# Editing a minibinder against the quinol monooxygenase YgiN

The surface that the binder covered on YgiN, a quinol monooxygenase from Eubacteriales, ran along a helical stretch, through the following loop and onto a strand. It combined exposed nonpolar side chains with several charged ones. The binder had 79 residues and met this surface mainly with its second and third helices.

Target sequence: MIKVVAHNFVRDGCLSEFLAVVKTLVEETNSLDPGCLSYAMYQDLSDPLRVTCIEEWASEETMNSHLKSAHFRKSVEDLLPYCAKPTEASLYKKLF

Starting binder: MKLTEEEKEFFKSDAYFQSIIIAQAISLIIEKGFGPEAGKKLFRKMLSFIDEKLEEGDYKDIFEELEELVEEFEKEEEQ

Co-folded model of the target and the binder:
Amino acid sequence: MIKVVAHNFVRDGCLSEFLAVVKTLVEETNSLDPGCLSYAMYQDLSDPLRVTCIEEWASEETMNSHLKSAHFRKSVEDLLPYCAKPTEASLYKKLF
Amino acid sequence: MKLTEEEKEFFKSDAYFQSIIIAQAISLIIEKGFGPEAGKKLFRKMLSFIDEKLEEGDYKDIFEELEELVEEFEKEEEQ
Repeated sequence: MIKVVAHNFVRDGCLSEFLAVVKTLVEETNSLDPGCLSYAMYQDLSDPLRVTCIEEWASEETMNSHLKSAHFRKSVEDLLPYCAKPTEASLYKKLF
Repeated sequence: MKLTEEEKEFFKSDAYFQSIIIAQAISLIIEKGFGPEAGKKLFRKMLSFIDEKLEEGDYKDIFEELEELVEEFEKEEEQ
């Protein structure tokens, strides 16, 4: 099991556009990606331009398939103009 | 400075390694400040390059090669 926390830093004035793309990404990921155990977007309570994806994957293989998927890669491509800074992602192995 | 052969094998299909390479590609595009269409075009080129290297299993210099690809793209966009 792999836990992912991916922080996105949205460009000022682009929140609506960013959210529209990531809403589709969330829907497609939960629908199309085998081994997706949880995939959702969260908005930081203190900074509305910080939007975080929190994910769980059954295995490295299922996450690798997601990273190569057309829906993930198209969404990243479409998000590039709406990001102020690069996404910061951390991957975790569950200990207990 | 060099990864061991076991470490290279571990990284070939590891979701962590693929995530880091893609994150580096995104970082290079955003830091250079390409316009929206140029940035998307470059990202597609970088993904094609990444997929080719992962398929071949020859990615020991992939970060340096991505930087070179960005520099070449930059020169083409400057005309």

All structures and changes in binding described here came from computer prediction, and none was measured in the laboratory. Each trial made one edit to the working design, the best binder found up to that point.

## Trial 1: Lys12→Glu

Lys12→Glu, in the binder's first helix, left computed binding about the same. Neither side chain made steady contact with the target, which probably explains why reversing the charge mattered so little. Lys12 was retained.

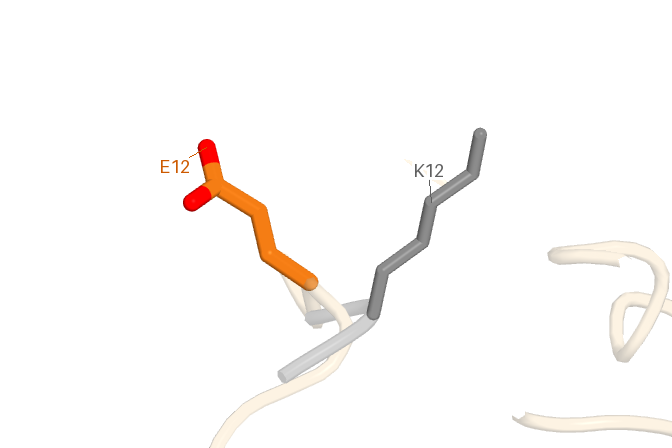
Lys12→Glu is shown with no target residue near enough to draw; in the close-ups, the old side chain is gray, the new one orange and target residues blue. Only one of the repeated predictions is pictured each time, with dashes for its possible hydrogen bonds; the discussion ignores those that don't recur across predictions.

## Trial 2: Asp14→Glu

With Asp14→Glu, predicted affinity was essentially unchanged. Asp14, in the loop before the binder's second helix, lay near the like charge of target Glu60. The longer glutamate rested against target Asn64 and formed a salt bridge with Lys68, but these contacts brought no net benefit, and the edit was set aside.

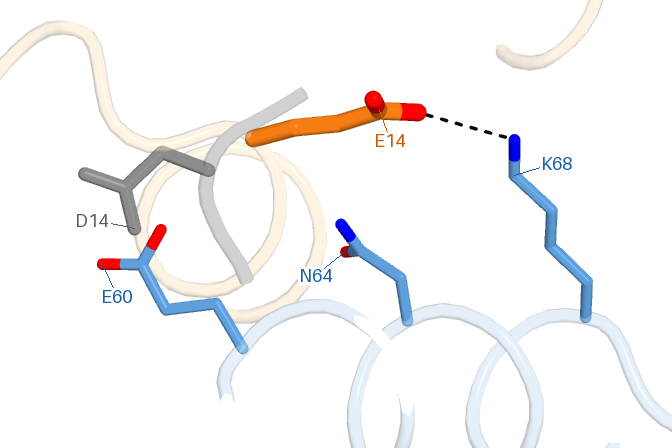
Asp14→Glu is shown with target Glu60, Asn64 and Lys68.

## Trial 3: Asp14→Asn

Asp14→Asn made computed binding go up. The neutral amide only grazed target Glu60 and Asn64. Nearby, binder Ala15 switched its backbone hydrogen bond from Asn64 to Glu60. Binder Gln18 lost its hydrogen bond to Asn64 and its contact with Leu67, and lay against Asn64 instead.

Asparagine resembles aspartate in size but lacks the negative charge, which glutamate had kept. Removing that charge may have let the loop settle more favorably beside Glu60. Asn14 entered the working design.

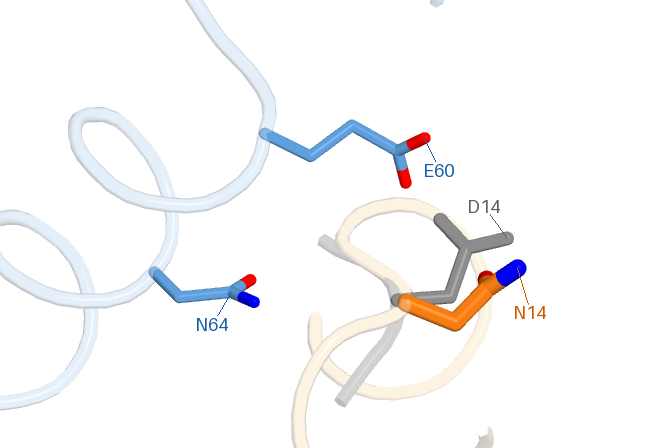
Asp14→Asn is shown with target Glu60 and Asn64.

## Trial 4: Ser19→Phe

Predicted affinity after Ser19→Phe, in the second helix, stayed about level. Serine touched Leu91 on the target's strand, while the aromatic ring also reached Met63, Leu67 and Ala89. These nonpolar partners suit phenylalanine, so the contacts did not explain the lack of a gain. Ser19 remained.

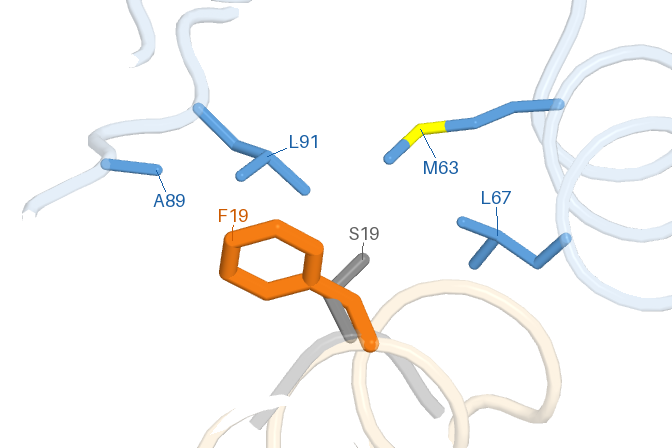
Ser19→Phe is shown with target Met63, Leu67, Ala89 and Leu91.

## Trial 5: Lys40→Tyr

Lys40→Tyr sent computed binding sharply down. From the binder's third helix, lysine had lain against target Glu77 and formed a salt bridge with Asp78. The variant could not be placed reliably on the target, so its contacts were unknown. A bulky, rigid ring may have fitted poorly where a flexible chain had run along the acidic surface. The edit was dropped.

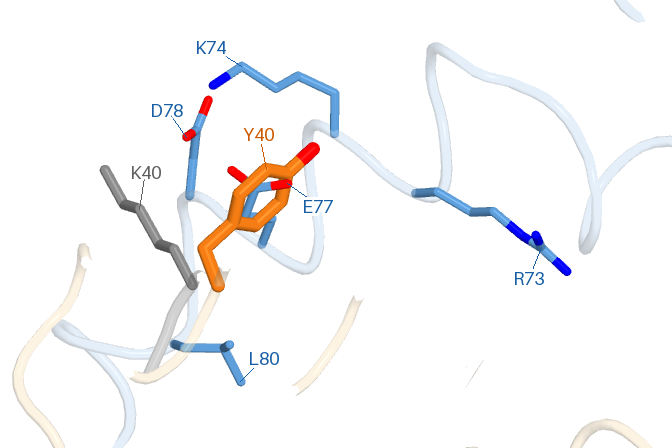
Lys40→Tyr is shown with the variant laid onto the earlier design's pose, beside target Arg73, Lys74, Glu77, Asp78 and Leu80.

## Trial 6: Ser27→Ala

Ser27→Ala, in the second helix, had little effect on predicted affinity. Serine had touched Pro86 in the target's loop. Alanine touched Leu80 instead, while binder Ile30 lost its own contact with Leu80. The serine hydroxyl appeared dispensable, but removing it offered no advantage, and Ser27 stayed.

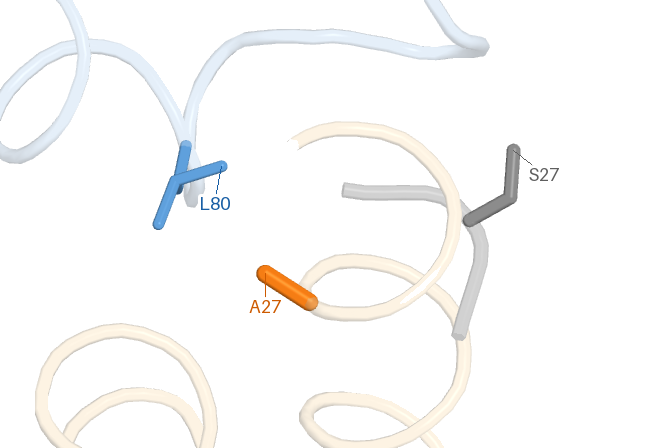
Ser27→Ala is shown with the old binder laid onto the new pose, beside target Leu80.

## Trial 7: Ala15→His

After Ala15→His, predicted affinity was much lower. Ala15, at the start of the second helix, sat against target Glu60 and Met63 and made a backbone hydrogen bond to Glu60. No dependable binding arrangement emerged for the variant. So close an approach probably left too little room for an imidazole ring, and alanine was kept.

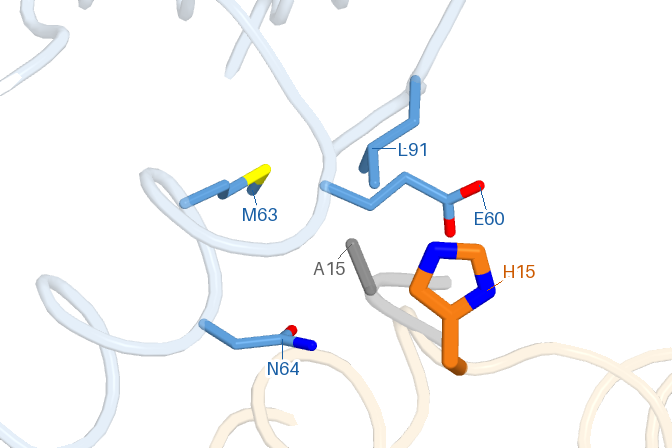
Ala15→His is shown with the variant laid onto the earlier design's pose, beside target Glu60, Met63, Asn64 and Leu91.

## Trial 8: Phe43→Met

Computed binding went down steeply with Phe43→Met, in the third helix. Methionine touched the same target residues as phenylalanine: Val76, Glu77 and Leu80. Farther away, binder Ala15 lost its backbone hydrogen bond to Glu60. Binder Gln18 traded its packing on Asn64 for a hydrogen bond to it and contacts with Leu67 and Lys68.

The unchanged partners at position 43 did not account for the loss. A flexible chain may have filled the site less well than a broad ring, allowing the binder to shift. Phe43 was retained.

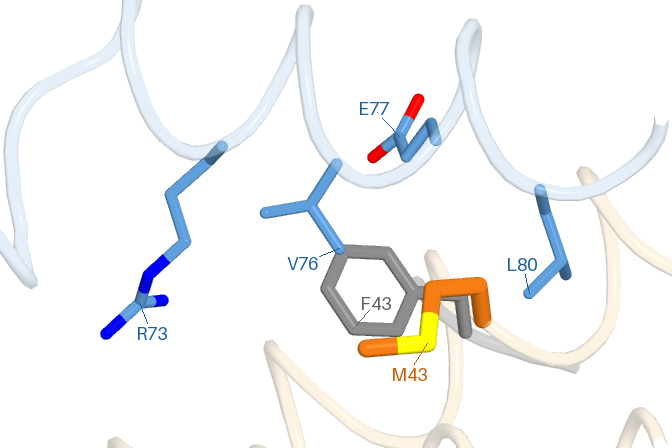
Phe43→Met is shown with target Arg73, Val76, Glu77 and Leu80.

## Trial 9: Ala15→Glu

Ala15→Glu gave a far lower predicted affinity. The new carboxylate lay close to the like charge of target Glu60, the contact with Met63 disappeared, and the backbone hydrogen bond moved from Glu60 to Asn64. Binder Tyr16 gained contacts with target Ile2 and Glu60, and binder Ile22 with Leu67, without making up the deficit.

Repulsion probably contributed, but the similar result with histidine suggested that size was also a problem. The edit was discarded.

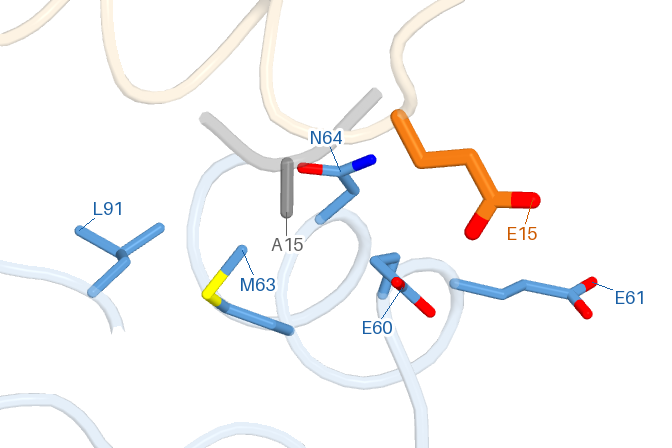
Ala15→Glu is shown with target Glu60, Glu61, Met63, Asn64 and Leu91.

## Trial 10: Gln18→Glu

Gln18→Glu, in the second helix, brought computed binding down by a wide margin. Glutamine had rested on target Asn64, and the variant's position on the target was too uncertain to interpret. Glutamate has nearly the same shape but carries a charge and cannot donate a side-chain hydrogen bond. Either difference might have mattered, and the contacts did not settle the cause. Gln18 stayed.

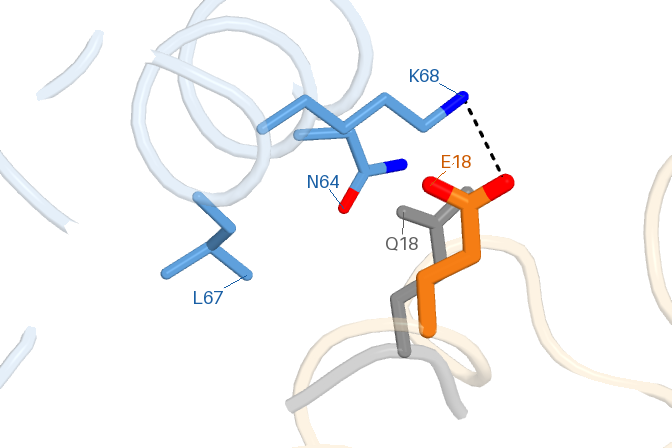
Gln18→Glu is shown with target Asn64, Leu67 and Lys68.

## Trial 11: Ile29→Val

Ile29→Val, late in the second helix, barely moved computed binding. Both side chains lay against target Leu80, so the shorter branched residue apparently served this nonpolar contact equally well. The working design kept Ile29.

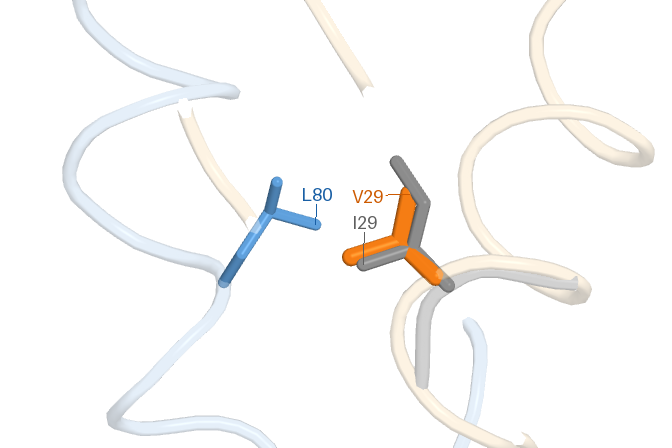
Ile29→Val is shown with target Leu80.

## Trial 12: Ala23→Leu

With Ala23→Leu, in the middle of the second helix, predicted affinity was higher. Alanine had no steady target contact, whereas leucine reached Thr87 in the target's loop. Binder Ile22 also gained a contact with target Leu67, and binder Ile26 with Leu80. The larger nonpolar side chain probably filled a gap and helped seat the helix. Leu23 was carried forward alongside Asn14.

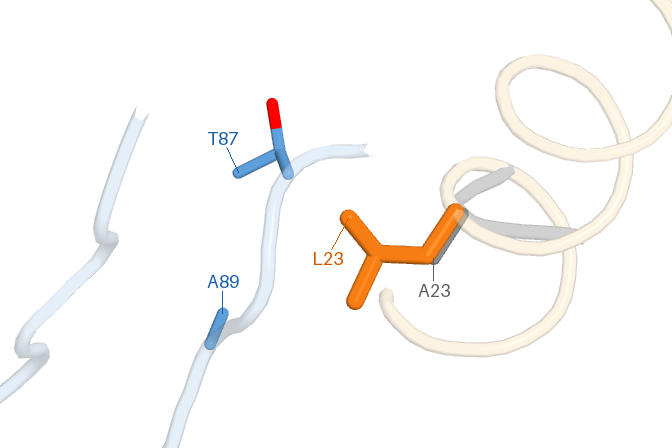
Ala23→Leu is shown with target Thr87 and Ala89.

## Trial 13: Glu52→Lys

Glu52→Lys made no appreciable difference to predicted affinity. This third-helix position had no steady target contact with either charge, consistent with a site outside the interface. The edit was not adopted.

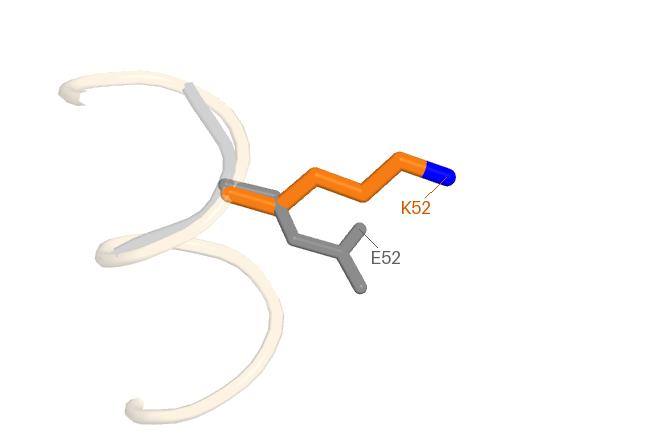
Glu52→Lys is shown with no target residue near enough to draw.

## Trial 14: Gly39→Met

Computed binding went up with Gly39→Met, in the third helix. Glycine had only brushed target Leu80, while methionine lay against both Leu80 and Pro81. Its flexible, nonpolar side chain probably covered surface that glycine left open. Methionine also favors helices more than glycine does, which may have helped. Met39 joined Asn14 and Leu23 in the working design.

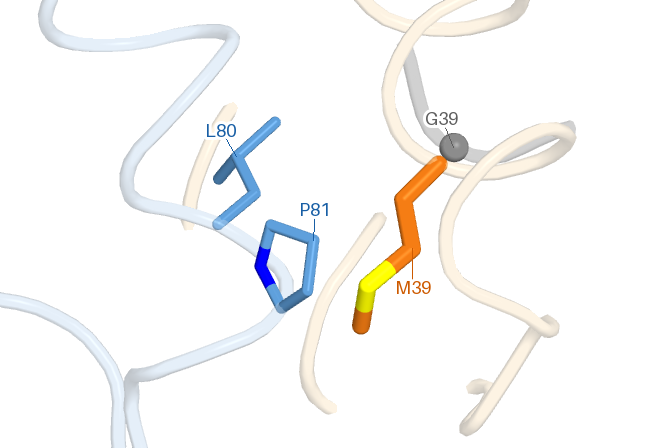
Gly39→Met is shown with target Leu80 and Pro81.

## Trial 15: Lys40→Gln

Lys40→Gln held computed binding roughly steady. Glutamine gave up the salt bridge to target Asp78, but kept lysine's contacts with Glu77 and Pro81 and hydrogen-bonded to the Glu77 backbone. Neighboring binder Met39 lost touch with Pro81. A positive charge thus appeared unnecessary when another flexible, polar side chain took its place. Lys40 was kept.

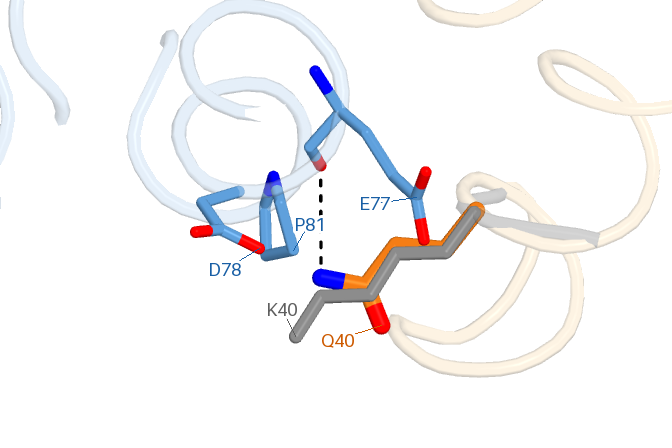
Lys40→Gln is shown with target Glu77, Asp78 and Pro81.

## Trial 16: Lys40→Ile

Predicted affinity was far lower after Lys40→Ile. Isoleucine still touched target Glu77 but lost Pro81 and the salt bridge to Asp78. Binder Ile26 came away from Leu80 and Met39 from Pro81, although Tyr16 gained a contact with target Leu91.

Since glutamine had been tolerated, lost charge alone was an unlikely cause. Together with the tyrosine result, this suggested a need for a slender, flexible chain with a polar tip. The edit was rejected.

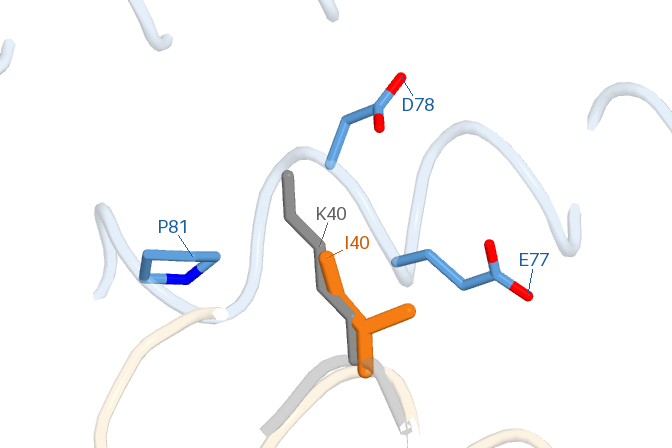
Lys40→Ile is shown with target Glu77, Asp78 and Pro81.

## Trial 17: Glu55→Asp

For Glu55→Asp, in the third helix, computed binding was much as before. The edit shortened an acidic side chain that had no steady target contact before or after. Glu55 remained.

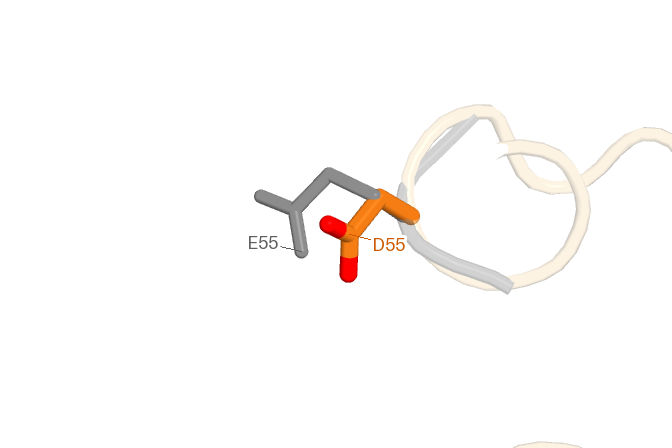
Glu55→Asp is shown with no target residue near enough to draw.

## Trial 18: Phe43→Val

Phe43→Val drove computed binding far down. Valine touched target Glu77 and Leu80 but no longer reached Val76. Binder Leu23 also lost a contact it had been making with target Ala89, and Lys40 lost Pro81. As with methionine, nonpolar character was not enough, which suggested that the ring's size and shape mattered. Phe43 stayed.

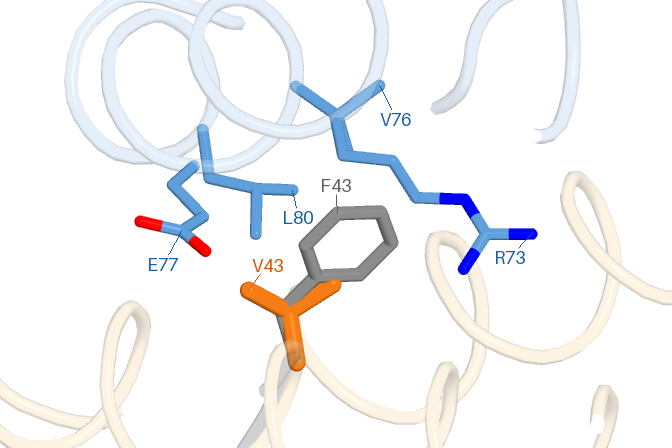
Phe43→Val is shown with target Arg73, Val76, Glu77 and Leu80.

## Trial 19: Ser27→Ala

Ser27→Ala, now made with Leu23 and Met39 present, again left predicted affinity about the same. This time alanine kept serine's contact with target Pro86. Either small side chain seemed to suit the position, and serine was retained.

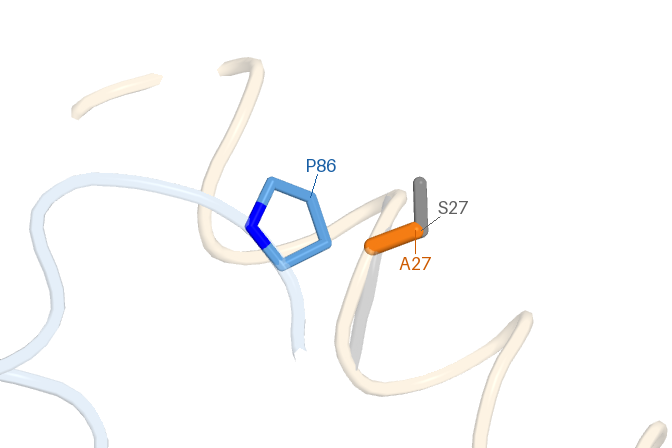
Ser27→Ala is shown with target Pro86.

## The final design

The best design carried Asp14→Asn, Ala23→Leu and Gly39→Met. Its predicted affinity was much higher than that of the starting binder, and its interface was modelled with confidence.

Final binder: MKLTEEEKEFFKSNAYFQSIIILQAISLIIEKGFGPEAMKKLFRKMLSFIDEKLEEGDYKDIFEELEELVEEFEKEEEQ

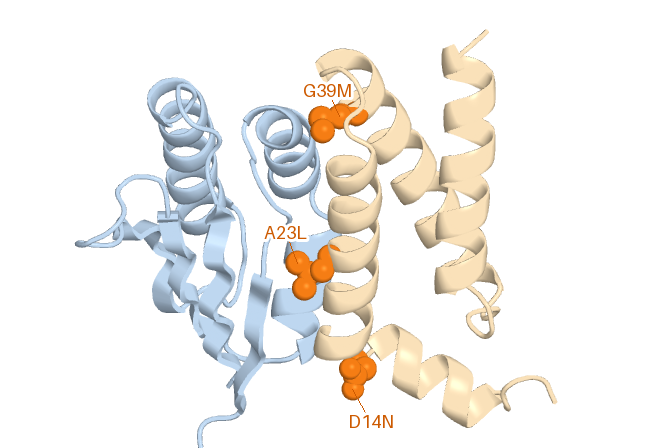
The whole final complex is shown with the target in pale blue, the binder in pale orange and the side chains that differ from the start as orange spheres.

## What the target wants from a binder

The predictions favored nonpolar cover over target Val76, Leu80 and Pro81 and the adjoining loop and strand. Binder Phe43 was preferred to both methionine and valine, and shared Leu80 with Ile26, Ile29, Ile30 and Met39. Larger nonpolar residues helped where small ones had left apparent gaps: methionine at 39, and leucine at 23, which lay against target Thr87 and Ala89. Added bulk at 19 brought no gain, and serine or alanine sufficed at 27.

Near target Glu60 and Asn64, the predictions favored neutral binder residues: asparagine at 14, a small alanine at 15 and glutamine at 18. Beside target Glu77 and Asp78, position 40 suited a flexible, polar lysine or glutamine. Binder Arg44 and Asp51 formed salt bridges with target Glu77 and Arg73, though their importance went untested.

The changes to avoid, by these predictions, were histidine or glutamate at 15, glutamate at 18, tyrosine or isoleucine at 40, and loss of the ring at 43. Edits away from the interface, at 12, 52 and 55, made little difference to computed binding.